Designing a minibinder against Drosophila Down syndrome cell adhesion molecule

The target is Down syndrome cell adhesion molecule, isoform AK, from Drosophila melanogaster.

Target sequence: GASGSVPPSIAPFSFGDDPVNTGENAGVQCMVQKGDVPITIKWTLNSRPIINGEEGITILKLSPKTSVLNIAAVEQDHRGVFKCIAENKAGSSFTTSELKVN

Starting binder sequence: EEEEEEEKLTPKQLKSLVKVFSGFFKKYLKEFGDKNEELKKEILEAKKKLEEKENNYKEVVKILKKAFKAIEKQ

Folding the sequences together gives this model.
């Protein structure tokens, strides 16, 4: 109606506050709670775009509103700020979590 | 297309995916399970099947897709 299109909103995710040891697993999910499809979901690590299969990182799109990221064996190169960015015609939103690696 | 991608995940990668998201479902049930009995049943079943099918990439992805679509309807 008069409210127009709904921009994306993303449920918070966290790798947790404790560092992960190298060789351990880690994973998070980016779930868009509100927002009109189609929605583009992208991931960055330390502001660098990342895609499925890059450096041992698995990214799967499970639905129009959900993307998951999994690392089976964490390494030092995975350290940093992971950002999920969701965008539609009405706007964009992002949320972040830092992966700390021992 | 995804069928050709089935072997892109090693057994270790697949088990890691199962472990991470089985844990996520456990946390989700603790925080939100009492709000919707139908969703609670669906997530419990997804968690059980995820652990039973952990060696089958196609089934793991199918289970995750179904579960997250149900969560999104909330």
């Amino acid at each position: 109606g008069a409210s127009g299109s709904v921009p994306p909103s993303i449920a918070p995710f966290s790798f947790g506050d404790d560092p992960v040891n190298t060789g351990e697993n880690a994973g998070v999910q980016c779930m868009v709670q509100k927002g009109d499809v189609p929605i583009t979901i992208k991931w960055t690590l330390n502001s660098r775009p990342i895609i499925n299969g890059e450096e041992g990182i698995t990214i799967l799109k499970l639905s129009p509103k959900t993307s998951v990221l999994n690392i089976a064996a964490v390494e030092q190169d995975h350290r940093g700020v992971f950002k999920c960015i969701a965008e539609n015609k009405a706007g964009s939103s992002f949320t972040t979590s830092e992966l700390k690696v021992n | 297309e995804e069928e050709e991608e089935e072997e892109k995940l090693t057994p270790k990668q697949l088990k890691s995916l199962v472990k991470v998201f089985s844990g996520f479902f456990k946390k989700y049930l603790k925080e939100f399970g009492d709000k919707n009995e139908e969703l609670k049943k669906e997530i419990l079943e997804a968690k059980k099947k995820l652990e039973e099918k952990e060696n089958n990439y196609k089934e793991v992805v199918k289970i995750l897709k179904k579960a997250f679509k149900a969560i999104e309807k909330q």

All structures and binding outcomes here are computational predictions, and none has been measured.

1. With Y57F/K65L, affinity for the target will probably decrease relative to the parent, the best design so far, here the starting binder. Both changes lie in helix 4. F57, lacking tyrosine's hydroxyl, settles against target L60, but L65 only grazes target L62, where lysine's long hydrocarbon stem had rested. That lost packing may outweigh the gain, and neither change is kept.

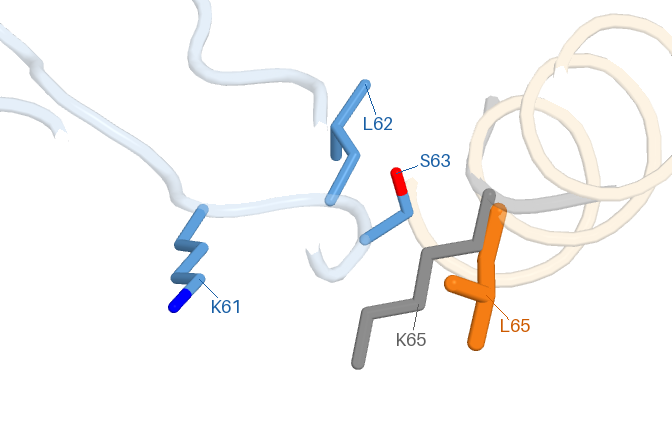
Binder change K65L beside target K61, L62 and S63, with the old side chain gray, the new one orange and target residues blue. Throughout, dashed lines are the polar contacts of just the one model drawn; the description keeps to bonds found in a majority of the models.

2. Under L17R/F68L/I71L, the predicted interface becomes much weaker. In the parent, L17 of helix 2 lies against target N70, F68 of helix 4 spans target Q29, M31, L62 and T66, and I71 brushes target M31. The variant cannot be placed reliably, so its contacts are unknown. Adding a charge at the interface and removing a broad ring are both plausible causes. The parent stays.

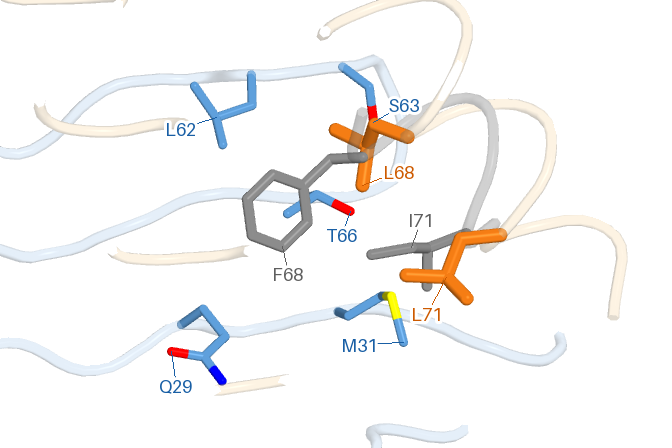
Binder changes F68L/I71L with target Q29, M31, L62, S63 and T66.

3. In the S16T/K69L variant, the modelled bond with the target is weaker than in the parent. Binder S16, in helix 2, hydrogen-bonds to target N70. Threonine keeps a hydroxyl but loses that bond, resting on target N25 and A72, while binder V20 leaves target G27. The added methyl may crowd this spot, though L69 also loosens helix 4's hold on target S63. Both changes are dropped.

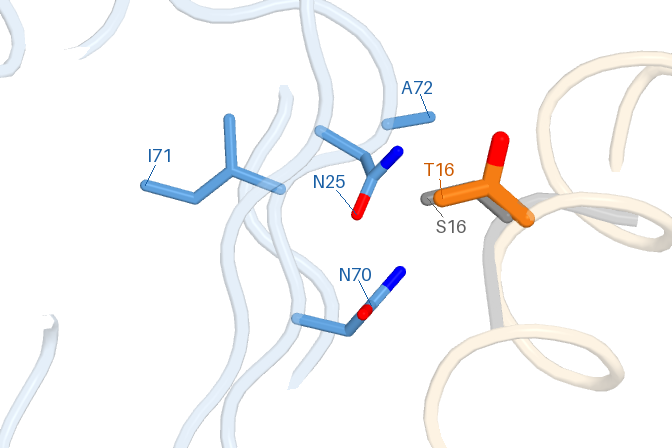
Binder change S16T with target N25, N70, I71 and A72.

4. When you put L17F/F68L/E72L into the binder, predicted affinity falls sharply. F17 spreads over target T58, L60, V68 and N70, but L68 retains only target M31. Binder E72, in helix 4, had hydrogen-bonded to target S63 and T66, which a leucine side chain cannot do, and L72 lies instead by target M31 and Q33. New packing apparently fails to repay these losses, and the parent stands.

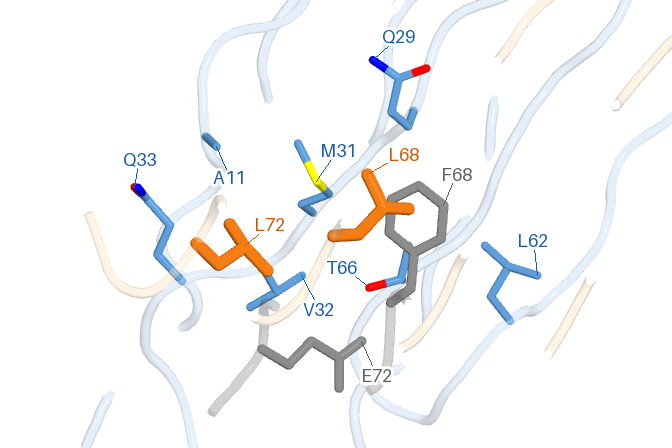
Binder changes F68L/E72L with target residues including Q29, M31, Q33, L62 and T66.

5. With F21W/E72Y, affinity will probably decrease a great deal. In helix 2, the larger W21 adds target G27 and V28 to the old contact with target V68. Y72 gives up glutamate's bonds to target S63 and T66 for one to Q29. The binder shifts, and its F68 leaves target T66. Either bulky ring could be displacing it, and neither is kept.

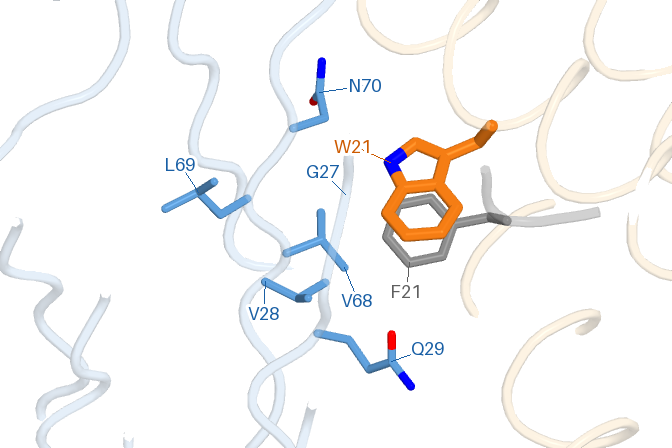
Binder change F21W with target residues including G27, V28, Q29 and V68.

6. Under L9H/L64V, the interface is expected to become weaker. Binder L9, in the loop before helix 2, sits against target T58, whereas the more polar histidine finds no lasting partner. In helix 4, V64 still meets target L62, though with a shorter side chain. Binder S16 gains a hydrogen bond to target N25 as V20 loses contact there. Reduced hydrophobic packing may explain the result, and the parent is retained.

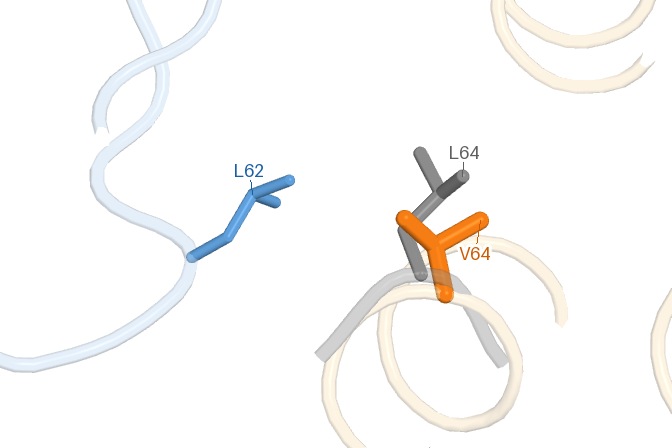
Binder change L64V with target L62.

7. In the V20L/V61I/E72Y variant, the predicted bond with the target is far weaker than in the parent. L20, in helix 2, extends to target A26 and N70, and I61, in helix 4, meets target L60 and L62. Yet Y72 again turns to target Q29 and the binder shifts, its L17, F24 and F68 each losing a partner. The repeat of trial 5's pattern casts suspicion on E72Y. Nothing carries forward.

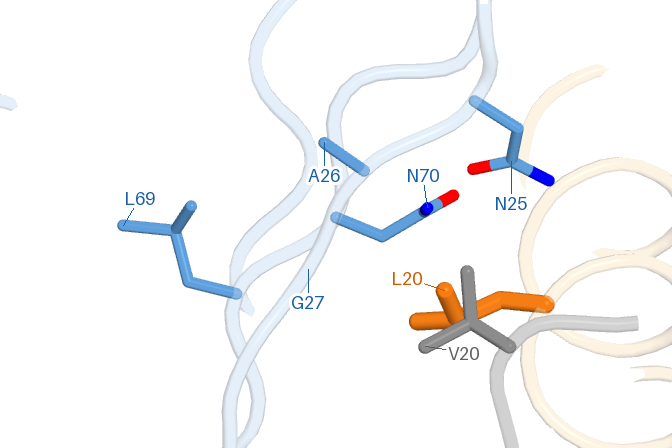
Binder change V20L with target N25, A26, G27, L69 and N70.

8. When you put Y57E/F68Q/E72W into the binder, computed affinity drops steeply. No trustworthy arrangement of the complex emerges, so only the parent's contacts can guide an explanation. The changes put a charge near hydrophobic target L60, a polar amide where a ring covered target M31 and L62, and a bulky indole where glutamate bonded to target S63 and T66. Any could contribute, and all are discarded.

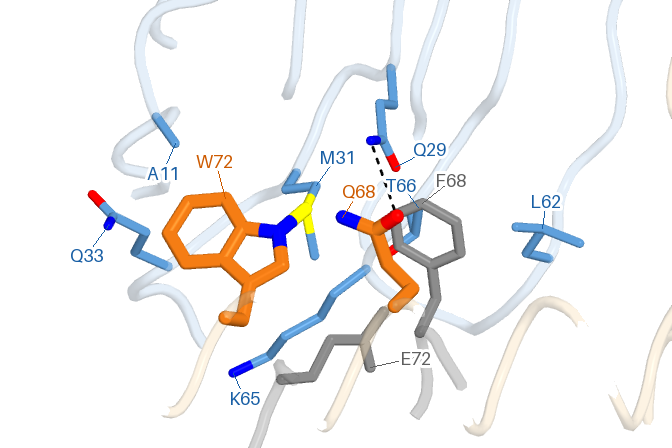
Binder changes F68Q/E72W with target residues including Q29, M31, L62, K65 and T66.

9. With E37P/F68Y, affinity will probably increase. Y68 preserves the ring's packing against target Q29, M31, L62 and T66, and binder L17 gains target L60. Position 37, in helix 3, has no persistent target contact before or after, so any effect of proline would presumably come through the binder's fold. The contacts do not settle which change helps. This variant becomes the parent.

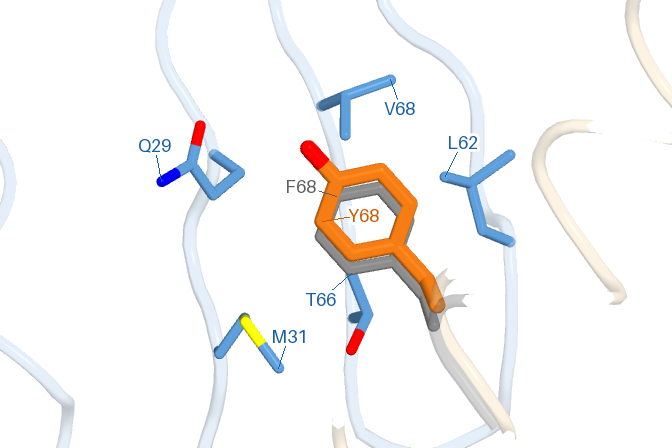
Binder change F68Y with target Q29, M31, L62, T66 and V68.

10. Under F24L, the modelled interface becomes stronger. The phenylalanine in helix 2 had leaned on target Q29, while leucine only skims target G27, V28 and Q29, and binder L17 loses target L60. This lone change earns the credit, but the contacts do not explain why. Perhaps a smaller side chain lets this particular parent sit more comfortably on the strand. F24L carries forward.

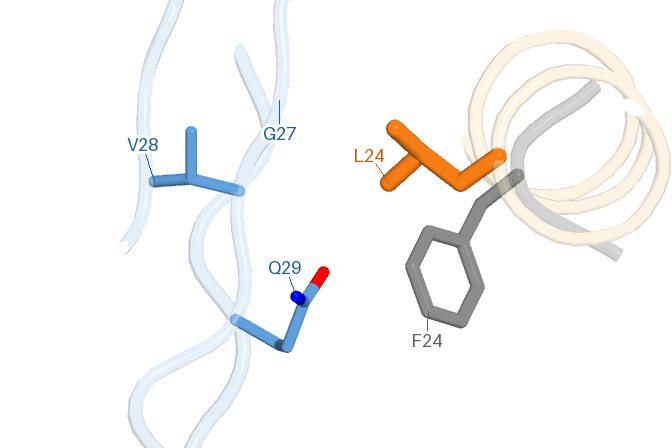
Binder change F24L with target G27, V28 and Q29.

11. In the L9I/V20H/L24F variant, the computed bond with the target is much weaker than in the parent. Binder V20 had nestled against target N25, A26, G27 and N70. Histidine keeps only G27 of these, although it hydrogen-bonds to target Q29. Binder F24 returns to target Q29, and I9 makes only glancing contact with target T58. Losing valine's close fit is a plausible cause, and the parent stays.

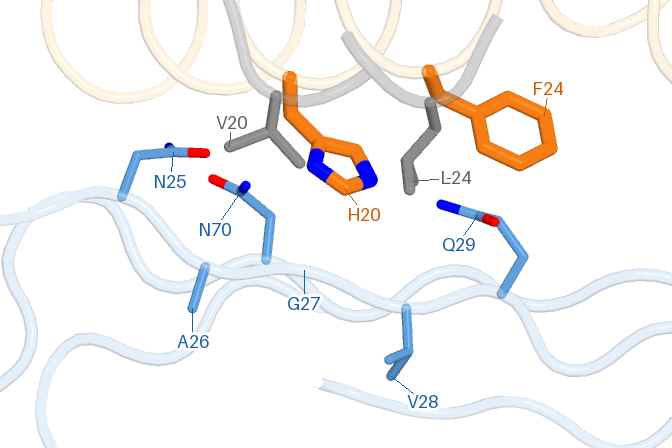
Binder changes V20H/L24F with target N25, A26, G27, V28, Q29 and N70.

12. When you put V20H alone into the binder, predicted affinity again falls sharply. H20 rests on target G27, with neither valine's wider packing nor a bond to target Q29. This change is therefore enough to produce a loss like that of trial 11, perhaps because the larger, polar ring fits poorly among this parent's other side chains. It is not kept.

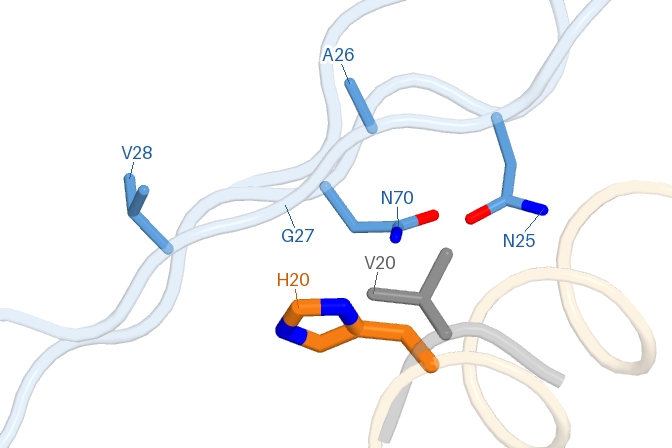
Binder change V20H with target N25, A26, G27, V28 and N70.

13. With S16G/V20H/Y68I, affinity will probably increase. G16 gives up serine's hydrogen bonds to target N25 and N70 but bonds to N25 through its backbone. H20 lies against target G27 and Q29, hydrogen-bonding to Q29. I68 keeps target L62 and T66 while releasing Q29, M31 and V68, and binder Q13 gains bonds to target N52 and T58. Since V20H failed alone, the smaller residues at 16 and 68 may be making room for it, though their roles are not separated. All three enter the new parent.

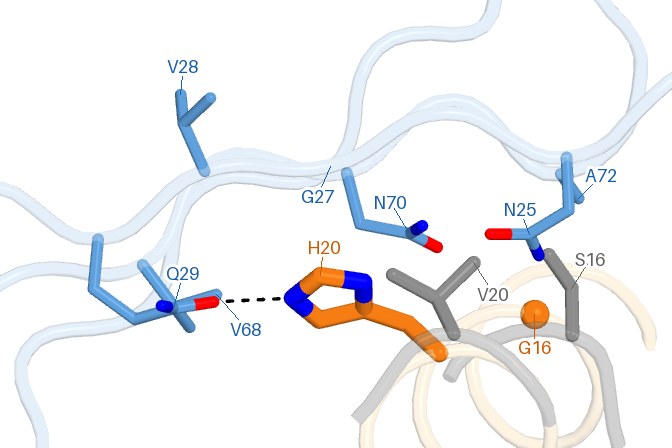
Binder changes S16G/V20H with target residues including N25, G27, Q29 and N70.

14. Under E1S/L9I/F21M/L24F, the interface is predicted to become stronger. Flexible M21 keeps target V68 but withdraws from Q29 and L62, while F24 rests on target Q29, which leucine had only brushed. S1 stays off the interface, and I9 grazes target T58. Binder E5, in helix 1, gains a bond to target N52 as Q13 loses its bonds. A slimmer residue at 21 may let the ring at 24 fit, reversing trial 10's preference, but no change is isolated. All four carry forward.

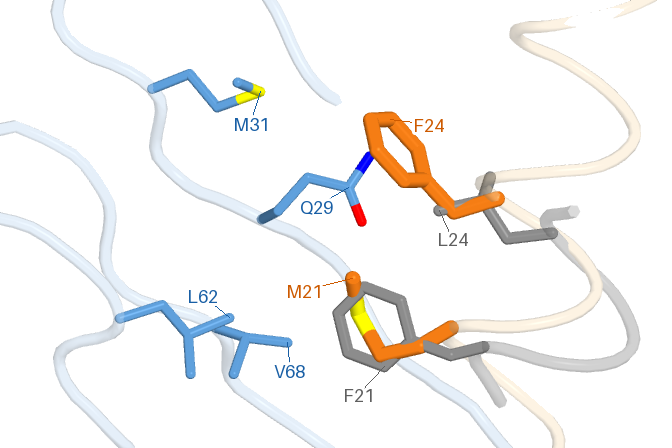
Binder changes F21M/L24F with target Q29, M31, L62 and V68.

15. In the Q13E/H20N variant, the modelled bond with the target is about as strong as in the parent. N20 preserves histidine's hydrogen bond to target Q29 and adds one to the backbone of target G27, while E13, in helix 2, settles on target A72. However, binder L17 loses target V68 and N70, and K19 loses target N25. Gains and losses may cancel, and the parent is unchanged.

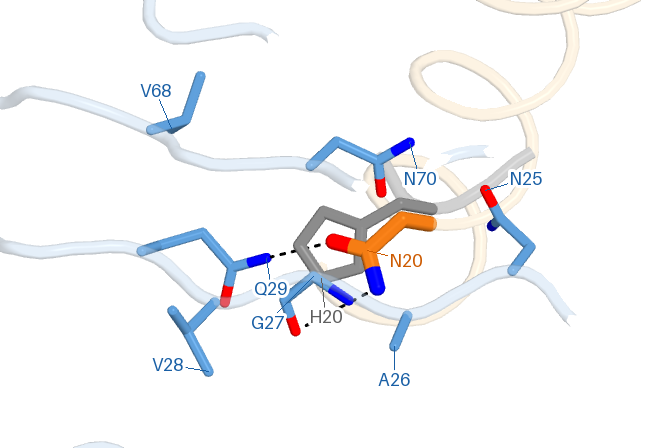
Binder change H20N with target residues including N25, G27, Q29 and N70.

16. When you put K19H/I68V into the binder, predicted affinity roughly holds. H19, in helix 2, lies against target N25 as lysine did. Binder V68, branched like isoleucine but shorter, still meets target L62 and T66, and H20 gains a bond to the backbone of target V28. Similar packing seems to give a similar result, so the parent remains.

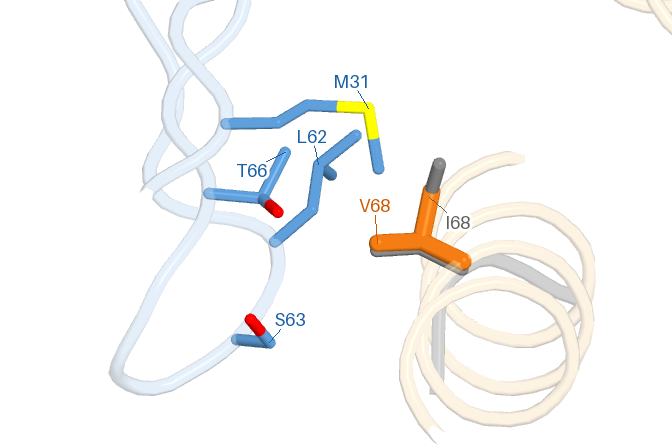
Binder change I68V with target M31, L62, S63 and T66.

The best design overall comes from trial 14 and is predicted to bind far better than the start, with a confidently modelled interface. It carries E1S/L9I/S16G/V20H/F21M/E37P/F68I, with position 24 back to phenylalanine.

Final binder sequence: SEEEEEEKITPKQLKGLVKHMSGFFKKYLKEFGDKNPELKKEILEAKKKLEEKENNYKEVVKILKKAIKAIEKQ

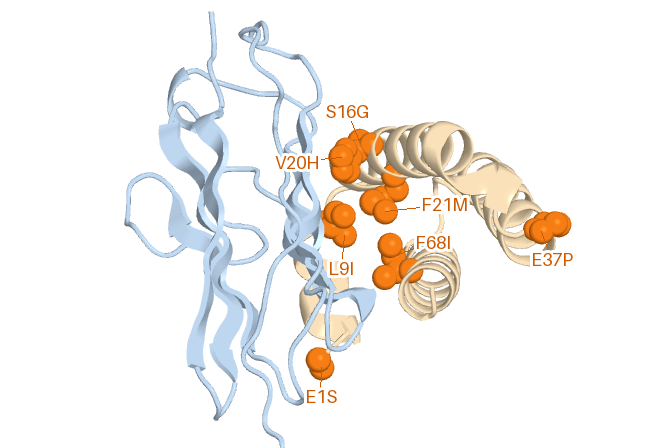
The final complex, with the target pale blue, the binder pale orange and side chains that differ from the start shown as orange spheres.

The predictions favor a binder that lays helices 2 and 4 across the target's strands. On helix 4, they favor L64 and K65 against target L62, and E72 hydrogen-bonded to target S63 and T66. Every variant replacing E72 fares much worse, although each has other changes too. Binder position 68 suits an aromatic residue in the earlier designs and isoleucine or valine in the later ones, whereas leucine and glutamine appear only in poor variants.

On helix 2, the predictions favor L17 and M21 against target V68, F24 against target Q29, and glycine at 16 with its backbone bonded to target N25. Binder position 20 suits valine alongside S16 and Y68, but can take a polar partner for target Q29, histidine or perhaps asparagine, alongside G16 and I68. At the edges, binder K19 meets target N25 and E5 bonds to target N52.

The computed results argue against adding bulk merely to gain contacts, trading away E72's hydrogen bonds, or introducing H20 without its accompanying changes. Positions 20 and 24 show that a side chain's predicted value can reverse when the residues around it change.